# Edits to a minibinder against an HxlR family regulator

The target was a DNA-binding HxlR family transcriptional regulator from Methanococcus maripaludis.

Target sequence: MISALAKKNSRAVLELLAEKEEGLHFGEIKKELGIDGRVLTDTLNAFLDFELVTRTAEDESKRMSKVFYAITKRGLEVLKAYTYLDEIQAGKFD

Starting minibinder sequence: SIAEKVKKEAKKLVKKAEKSPKSKAVKILVPKIKALLKSEVSGKEEKISLASLIVIQVKLIELMQ

Backbone model:
Amino acid sequence: MISALAKKNSRAVLELLAEKEEGLHFGEIKKELGIDGRVLTDTLNAFLDFELVTRTAEDESKRMSKVFYAITKRGLEVLKAYTYLDEIQAGKFD
Amino acid sequence: SIAEKVKKEAKKLVKKAEKSPKSKAVKILVPKIKALLKSEVSGKEEKISLASLIVIQVKLIELMQ
């Protein structure tokens, strides 16, 4: 559901992943942004549902392997759309 | 498809927004969503339109909370 993307830190998570295009682990994202793990889980699952990010295992041969989240082209287009909306809010509503 | 999923949620959101007390921001964003849903676009324009449709919905939801 798109409403999951409207969570407080959703844009910041996507922006961080755009800065680290090679990807970040869950714990790195949580630490960098200082957000609740439950909120981050819901946010990342919503990003996966809309294909804004990918999730890959660091070592597929291990059951406890760390996973990486990386932004997709669609995620980058969504960030561009946020910038456009900032311009609208700055003066184009009037 | 993702496009169909996004458009389906947009139609539901517009219906919900039209039933709620209307703020200035809601009055501005609902017509933009409707215009994007009416657009028949393909290729590169469809990718831009889809991203815009996602973000405008997110913004409308934030404003309705």
């Amino acid at each position: 559901m798109i409403s999951a993307l409207a969570k407080k830190n959703s844009r910041a998570v996507l922006e961080l992943l755009a800065e680290k295009e090679e990807g970040l682990h869950f714990g790195e994202i949580k630490k960098e942004l200082g957000i609740d793990g439950r909120v981050l889980t819901d946010t990342l699952n919503a990003f996966l549902d809309f294909e804004l990010v990918t999730r890959t295992a660091e070592d597929e041969s291990k059951r406890m392997s760390k996973v990486f989240y990386a932004i997709t082209k669609r995620g980058l287009e969504v960030l561009k759309a946020y910038t456009y909306l900032d311009e609208i809010q700055a003066g184009k509503f009037d | 498809s993702i496009a169909e999923k996004v458009k389906k949620e947009a139609k539901k959101l517009v219906k919900k927004a039209e039933k709620s007390p209307k703020s200035k921001a809601v009055k501005i964003l609902v017509p933009k969503i409707k215009a994007l849903l009416k657009s028949e676009v393909s290729g590169k324009e469809e990718k831009i339109s889809l991203a815009s449709l996602i973000v405008i919905q997110v913004k409308l939801i934030e404003l309705m909370q």

All structures and outcomes were computed rather than measured, with each design judged by scoring its predicted interface.

## Design 1: V55L

V55, in the binder's third helix, sat among target residues V78, A81, Y82 and L85. With V55L, the design was predicted to bind far more weakly than its parent, the starting design, and the edit was dropped. The binder could no longer be placed reliably. Leucine is also hydrophobic but reaches farther than valine, so this patch probably had little spare room.

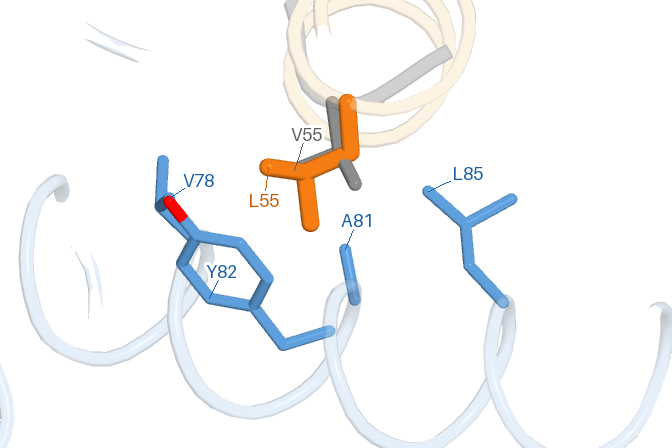
V55L beside target V78, A81, Y82 and L85, with the old side chain in gray, the new one in orange and target residues in blue. Dashes in these pictures mark polar contacts in a single prediction; the text goes by what most predictions agree on, which may be fewer bonds.

## Design 2: A25G

A25G removed the methyl group of a second-helix residue that had no consistent contact with the target. The edit was predicted to be harmless but offered no advantage, and it was not kept. G25 likewise stayed off the interface. Elsewhere, binder K59 gained a salt bridge to target D86 while approaching the positive target R11, changes that may have offset each other.

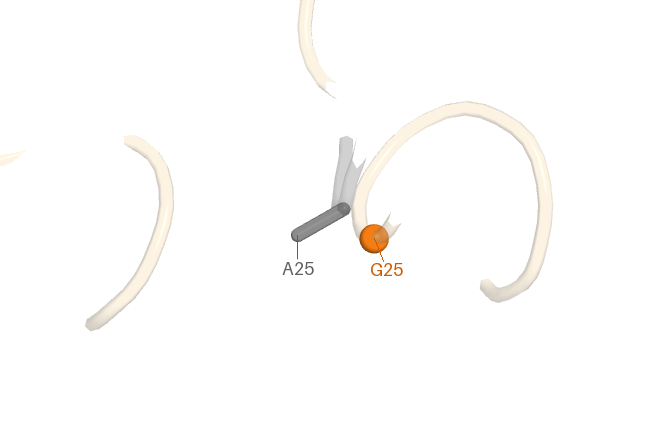
A25G, with no target residue near enough to be drawn.

## Design 3: I28R and Q57Y

Binder I28 lay against target F93, and binder Q57 against target I2. The design combining I28R and Q57Y ranked far worse, so the parent was retained. No dependable arrangement of the complex emerged. A charge beside an aromatic contact or a bulky ring beside target I2 could each have been disruptive, but their effects could not be separated.

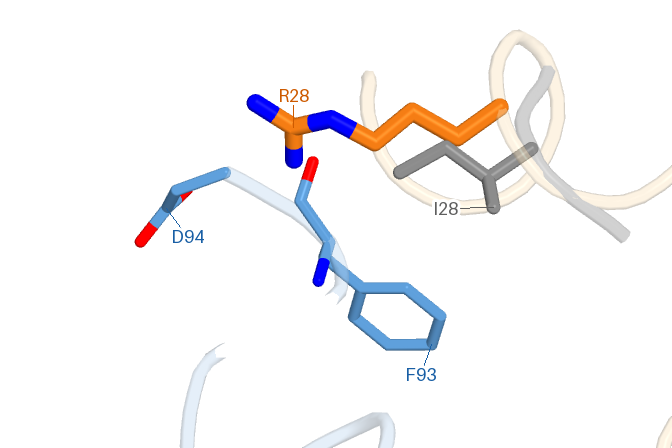
I28R, superimposed on the parent's pose, near target F93 and D94.

## Design 4: K59N

K59N shortened a third-helix side chain that reached target L85 and Q89. This design underperformed the parent in silico and was set aside. Its position on the target was uncertain. Asparagine lacks lysine's long aliphatic stem and positive charge and is less favorable in a helix, any of which might have mattered.

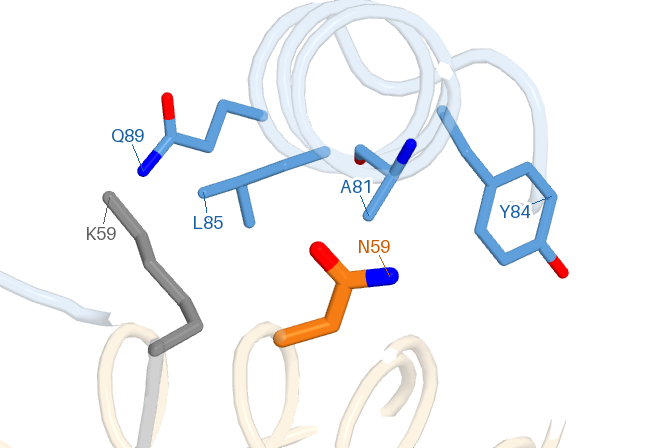
K59N with target A81, Y84, L85 and Q89.

## Design 5: K5H

In the binder's first helix, K5 rested against target F50. K5H was predicted to be harmful, and lysine stayed. The modelled complex was too uncertain to assign new contacts. A flexible lysine can lay its methylene groups along an aromatic ring, a fit that the shorter, stiffer histidine may not have reproduced.

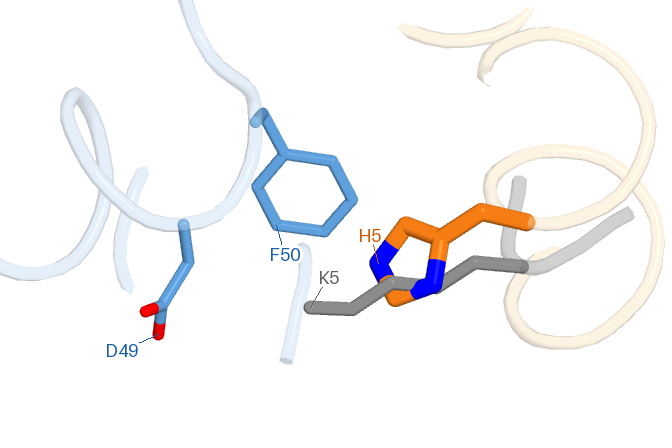
K5H, overlaid on the parent's pose, beside target D49 and F50.

## Design 6: A51P

A51P put proline into the third helix, where alanine contacted target E77 and V78. The design ranked about level with the parent and did not replace it. P51 kept both contacts, although the salt bridge from binder K24 to target D94 disappeared. In this background, the compact ring was apparently accommodated despite proline's tendency to distort helices.

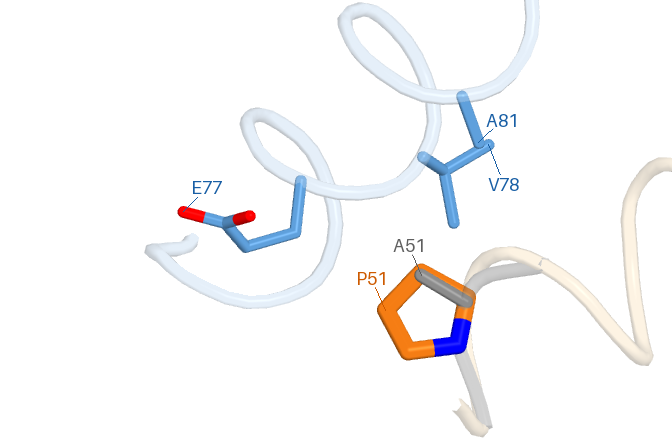
A51P with target E77, V78 and A81.

## Design 7: V55M

V55M placed a long, flexible side chain where binder valine met target V78, A81, Y82 and L85. The result was inferior by the score, and the parent stood. No trustworthy binding mode was found. As with leucine, extra length was the likely difficulty, and methionine's flexibility may explain why its penalty was smaller.

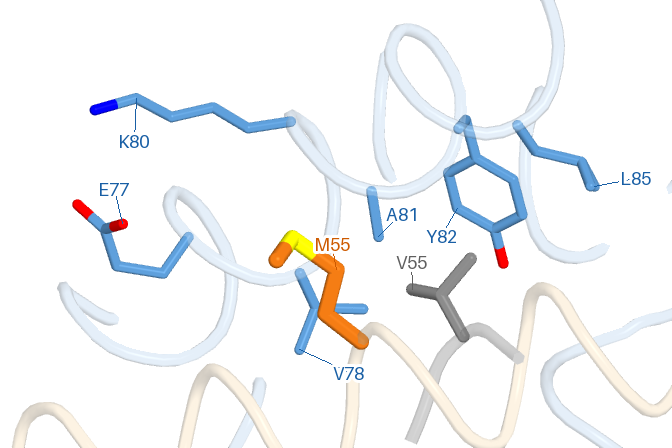
V55M among target E77, V78, K80, A81, Y82 and L85.

## Design 8: I54Y

Binder I54 made a hydrophobic contact from the third helix to target V78. I54Y was predicted to weaken binding greatly and was discarded. The prediction did not settle on a placement for the binder. Tyrosine's broad ring and polar hydroxyl plausibly fitted poorly into a space suited to an aliphatic side chain.

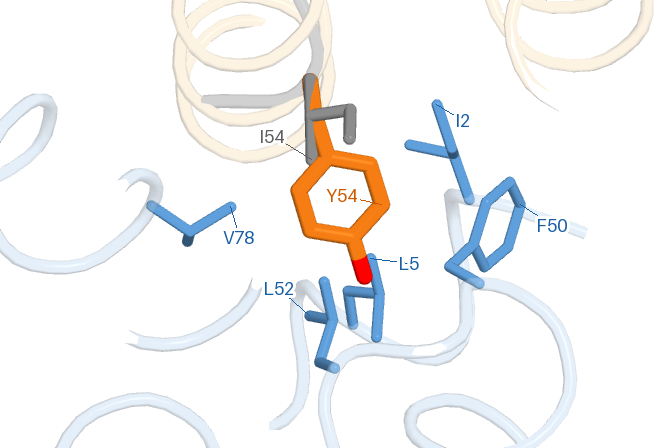
I54Y, laid onto the parent's pose, with target I2, L5, F50, L52 and V78.

## Design 9: K47E

K47E reversed the charge of a residue early in the third helix that had no stable target partner. The design was predicted to bind far more tightly and became the new parent.

E47 formed a salt bridge with target R74. Binder I2 and L50 also came against R74, and binder I54 reached target I2, while the bridge from binder K24 to target D94 was lost. Replacing a positive charge with a negative one near the arginine probably helped this end of the binder settle against the target.

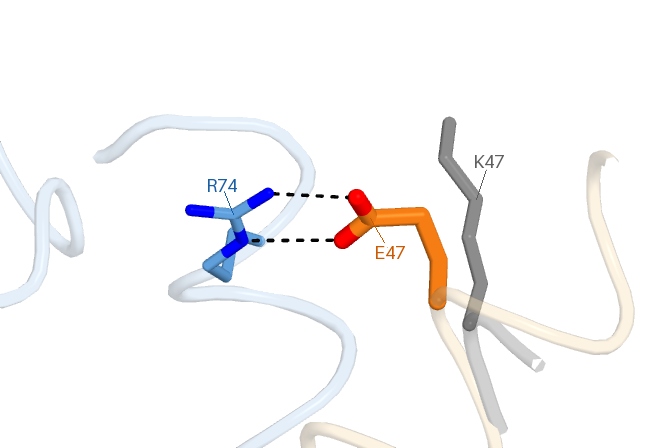
K47E and target R74.

## Design 10: I28Q

In the parent carrying K47E, binder I28 no longer made a persistent target contact. I28Q underperformed by a wide margin in silico and was not adopted from this design. The complex could not be modelled with confidence. Target contacts did not explain the loss, although a polar residue might have disturbed packing among the binder's own helices.

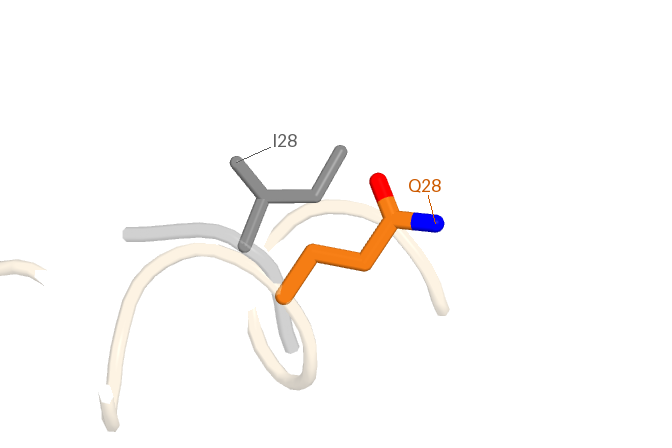
I28Q on the parent's pose, with no target residue close enough to show.

## Design 11: V55F and E62D

V55F enlarged the binder residue facing target V78, A81, Y82 and L85, while E62D shortened one that only grazed target A6. Together they ranked far worse than the parent, and neither was kept. The binder's placement became unreliable. Crowding by phenylalanine would agree with the leucine and methionine results at position 55, but a contribution from E62D could not be excluded.

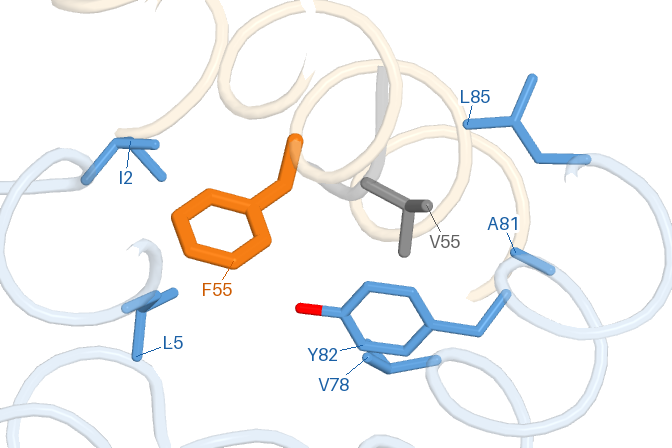
V55F, superimposed on the parent's pose, with target I2, L5, V78, A81, Y82 and L85.

## Design 12: Q57M and V58I

Binder Q57 contacted target I2, and its neighbor V58 contacted target L5, A6 and Y82. The pair Q57M and V58I was predicted to be very harmful, leaving the parent unchanged.

M57 still met target I2, and I58 kept L5 and A6 but lost Y82. Binder E9, I54 and I61 lost their respective contacts with target M1, I2 and A6, although binder K5 gained a salt bridge to target D49. This suggested a poorer fit along the target's N-terminal segment, which could not be assigned to either edit alone.

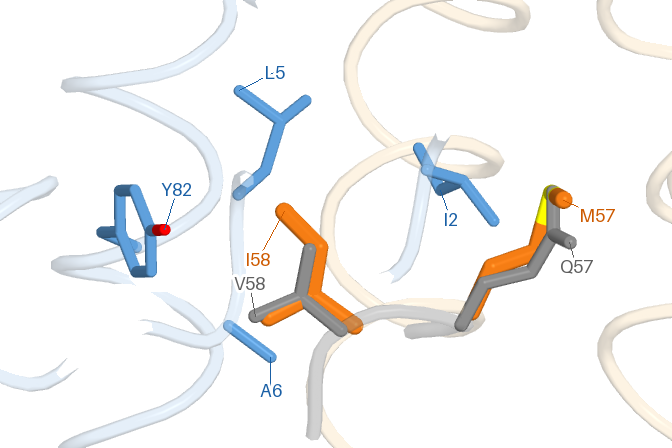
V58I and Q57M with target I2, L5, A6 and Y82.

## Design 13: I2V and I28Q

I2V trimmed a first-helix residue touching target F50, E51 and R74, and I28Q changed a second-helix residue with no regular target contact. This design was superior by the score, and both edits were carried forward with K47E.

V2 retained the same partners and Q28 gained none, so the contacts did not explain the improvement. Because I28Q alone had ranked far worse on the same parent, I2V appeared to make the difference when Q28 was present. I2V was not tested by itself.

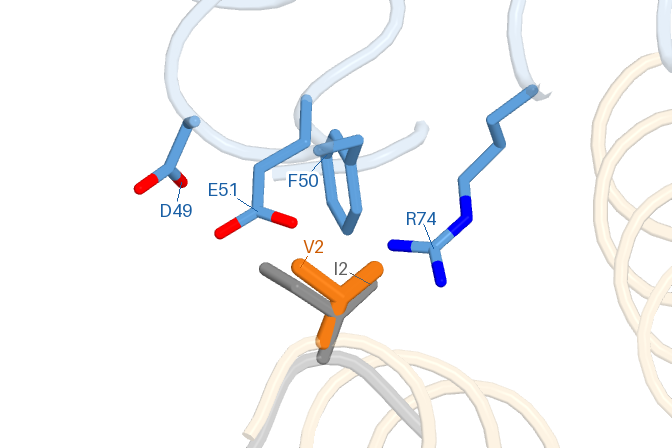
Binder edit I2V with target D49, F50, E51 and R74.

## Design 14: A51P

A51P was applied to the parent carrying I2V, I28Q and K47E, in which A51 still lay against target E77 and V78. The design was predicted to bind much more weakly, and alanine was retained. P51 touched the same residues, leaving no evident cause at the interface. Since proline had been tolerated in the starting design, its backbone constraint may have become costly once E47, a helical turn away, engaged target R74.

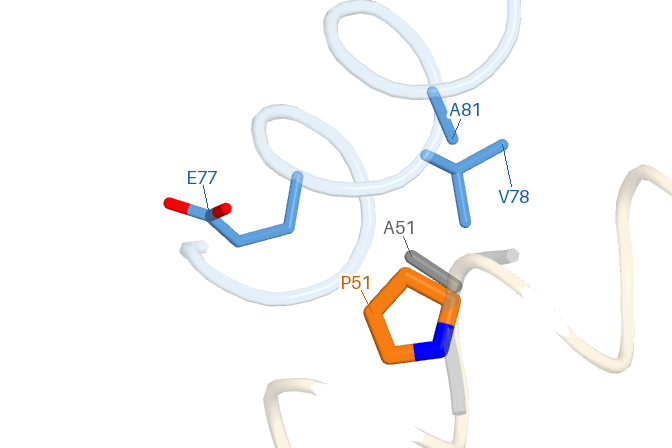
A51P beside target E77, V78 and A81.

## Design 15: S52M

S52, in the binder's third helix, made only marginal contact with target A81. The S52M design outperformed the parent in silico and took its place. M52 lay against A81 and extended to target Y84. The longer, nonpolar side chain probably covered hydrophobic surface beyond serine's reach, and methionine generally pairs well with aromatic rings.

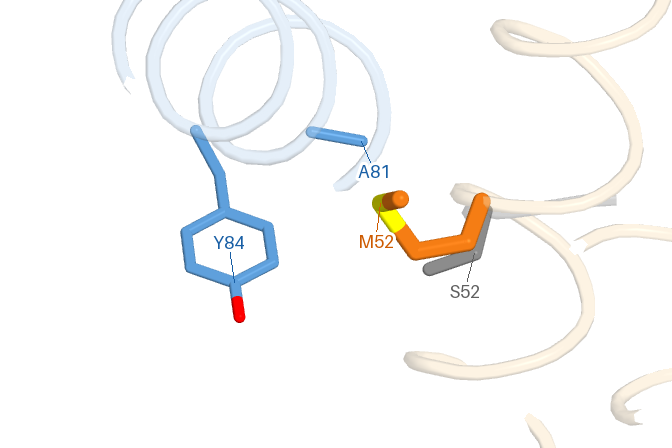
S52M with target A81 and Y84.

## Design 16: K11E and A51P

K11E reversed a first-helix charge that had no lasting target contact, and A51P replaced the binder alanine beside target E77 and V78. The combination was far inferior by the score and was dropped.

E11 remained off the interface and P51 kept alanine's partners. Binder L50 lost its contact with target R74, while binder I56 gained one with target L85. A proline-induced shift of the third helix would fit design 14, although the effect of K11E was not isolated.

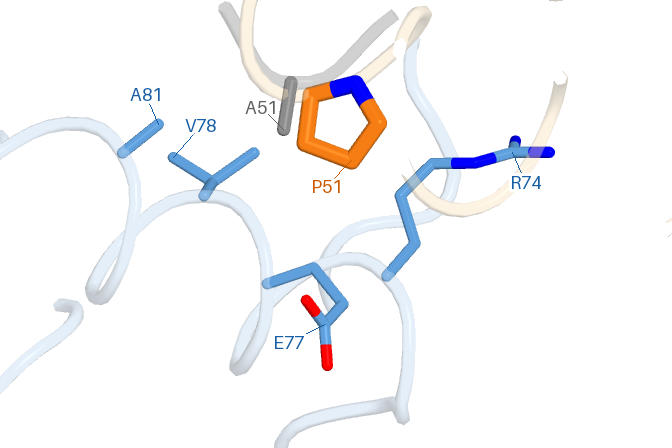
A51P with target R74, E77, V78 and A81.

## Design 17: Q57N

Q57N removed a methylene group from the binder side chain lying against target I2. The design ranked worse, so glutamine stayed. N57 still touched I2, and binder I54 gained contact with target V78, so the contacts gave no clear reason. Asparagine's shorter reach or lower helix propensity may have been responsible.

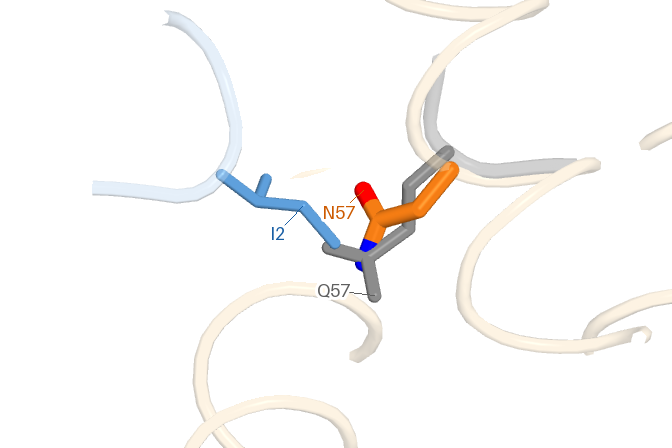
Q57N beside target I2.

## Design 18: I48K

Binder I48, early in the third helix, only brushed target E77. I48K left predicted binding about unchanged and was not carried forward. K48 was similarly peripheral and formed no salt bridge with E77. Placing an opposite charge nearby was apparently not enough without a geometry that brought the charged groups together.

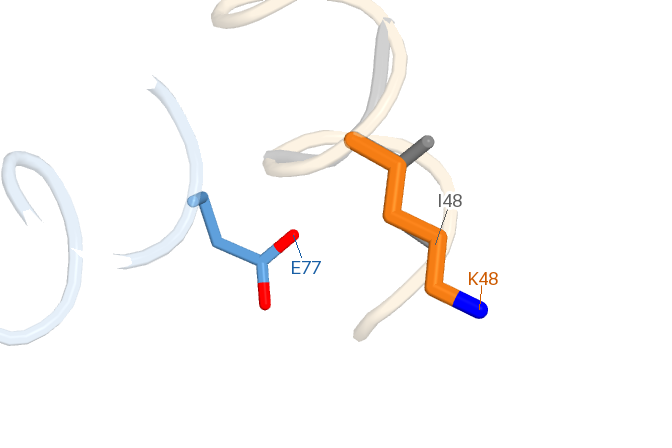
I48K and target E77.

## Design 19: I56A

I56A cut back a third-helix residue that made only glancing contact with target L85. The edit was predicted to be harmful, and the parent was kept. A56 remained at the fringe of L85, while binder M52 gained contact with L85 and binder V58 with target Y82. These gains did not account for the decline. Isoleucine may instead have supported the binder's own packing.

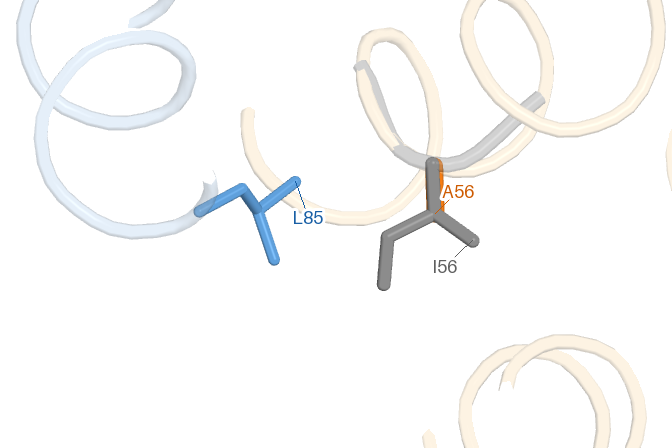
I56A beside target L85.

## The final design and what the predictions favored

The best design overall was design 15, which carried I2V, I28Q, K47E and S52M. It ranked far better than the starting design, and its interface was predicted with confidence.

Final sequence: SVAEKVKKEAKKLVKKAEKSPKSKAVKQLVPKIKALLKSEVSGKEEEISLAMLIVIQVKLIELMQ

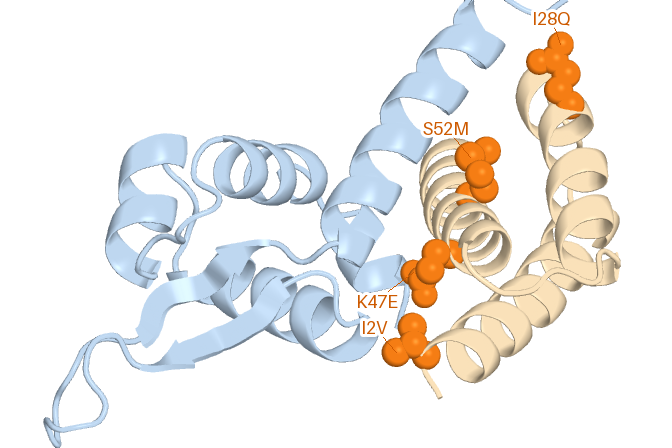
The whole final complex, with the target in pale blue, the binder in pale orange and side chains that differ from the start as orange spheres.

The predictions favored a binder whose third helix presented compact hydrophobic side chains to the target's helices. Binder A51 and V55 faced the stretch from target E77 to L85, while binder I54, V58 and I61 together covered target I2, S3, L5 and A6. Added reach was favored at binder position 52, where methionine met target A81 and Y84. From the first helix, binder V2, K5 and V6 gathered around target F50, and binder K5 and E9 hydrogen-bonded to the backbone of target D49 and I2, respectively.

The largest predicted gain came from glutamate at binder position 47, paired with target R74. Long polar side chains were also preferred to asparagine at binder Q57, against target I2, and at binder K59, which touched target L85 and bridged to D86 despite the nearby target R11.

The predictions argued against enlarging binder V55, placing tyrosine at 54 or histidine at 5, and using proline at 51 in designs already paired with target R74. They also favored caution in removing hydrophobic side chains with little target contact: alanine at binder position 56 ranked worse, and glutamine at 28 was favorable only alongside I2V.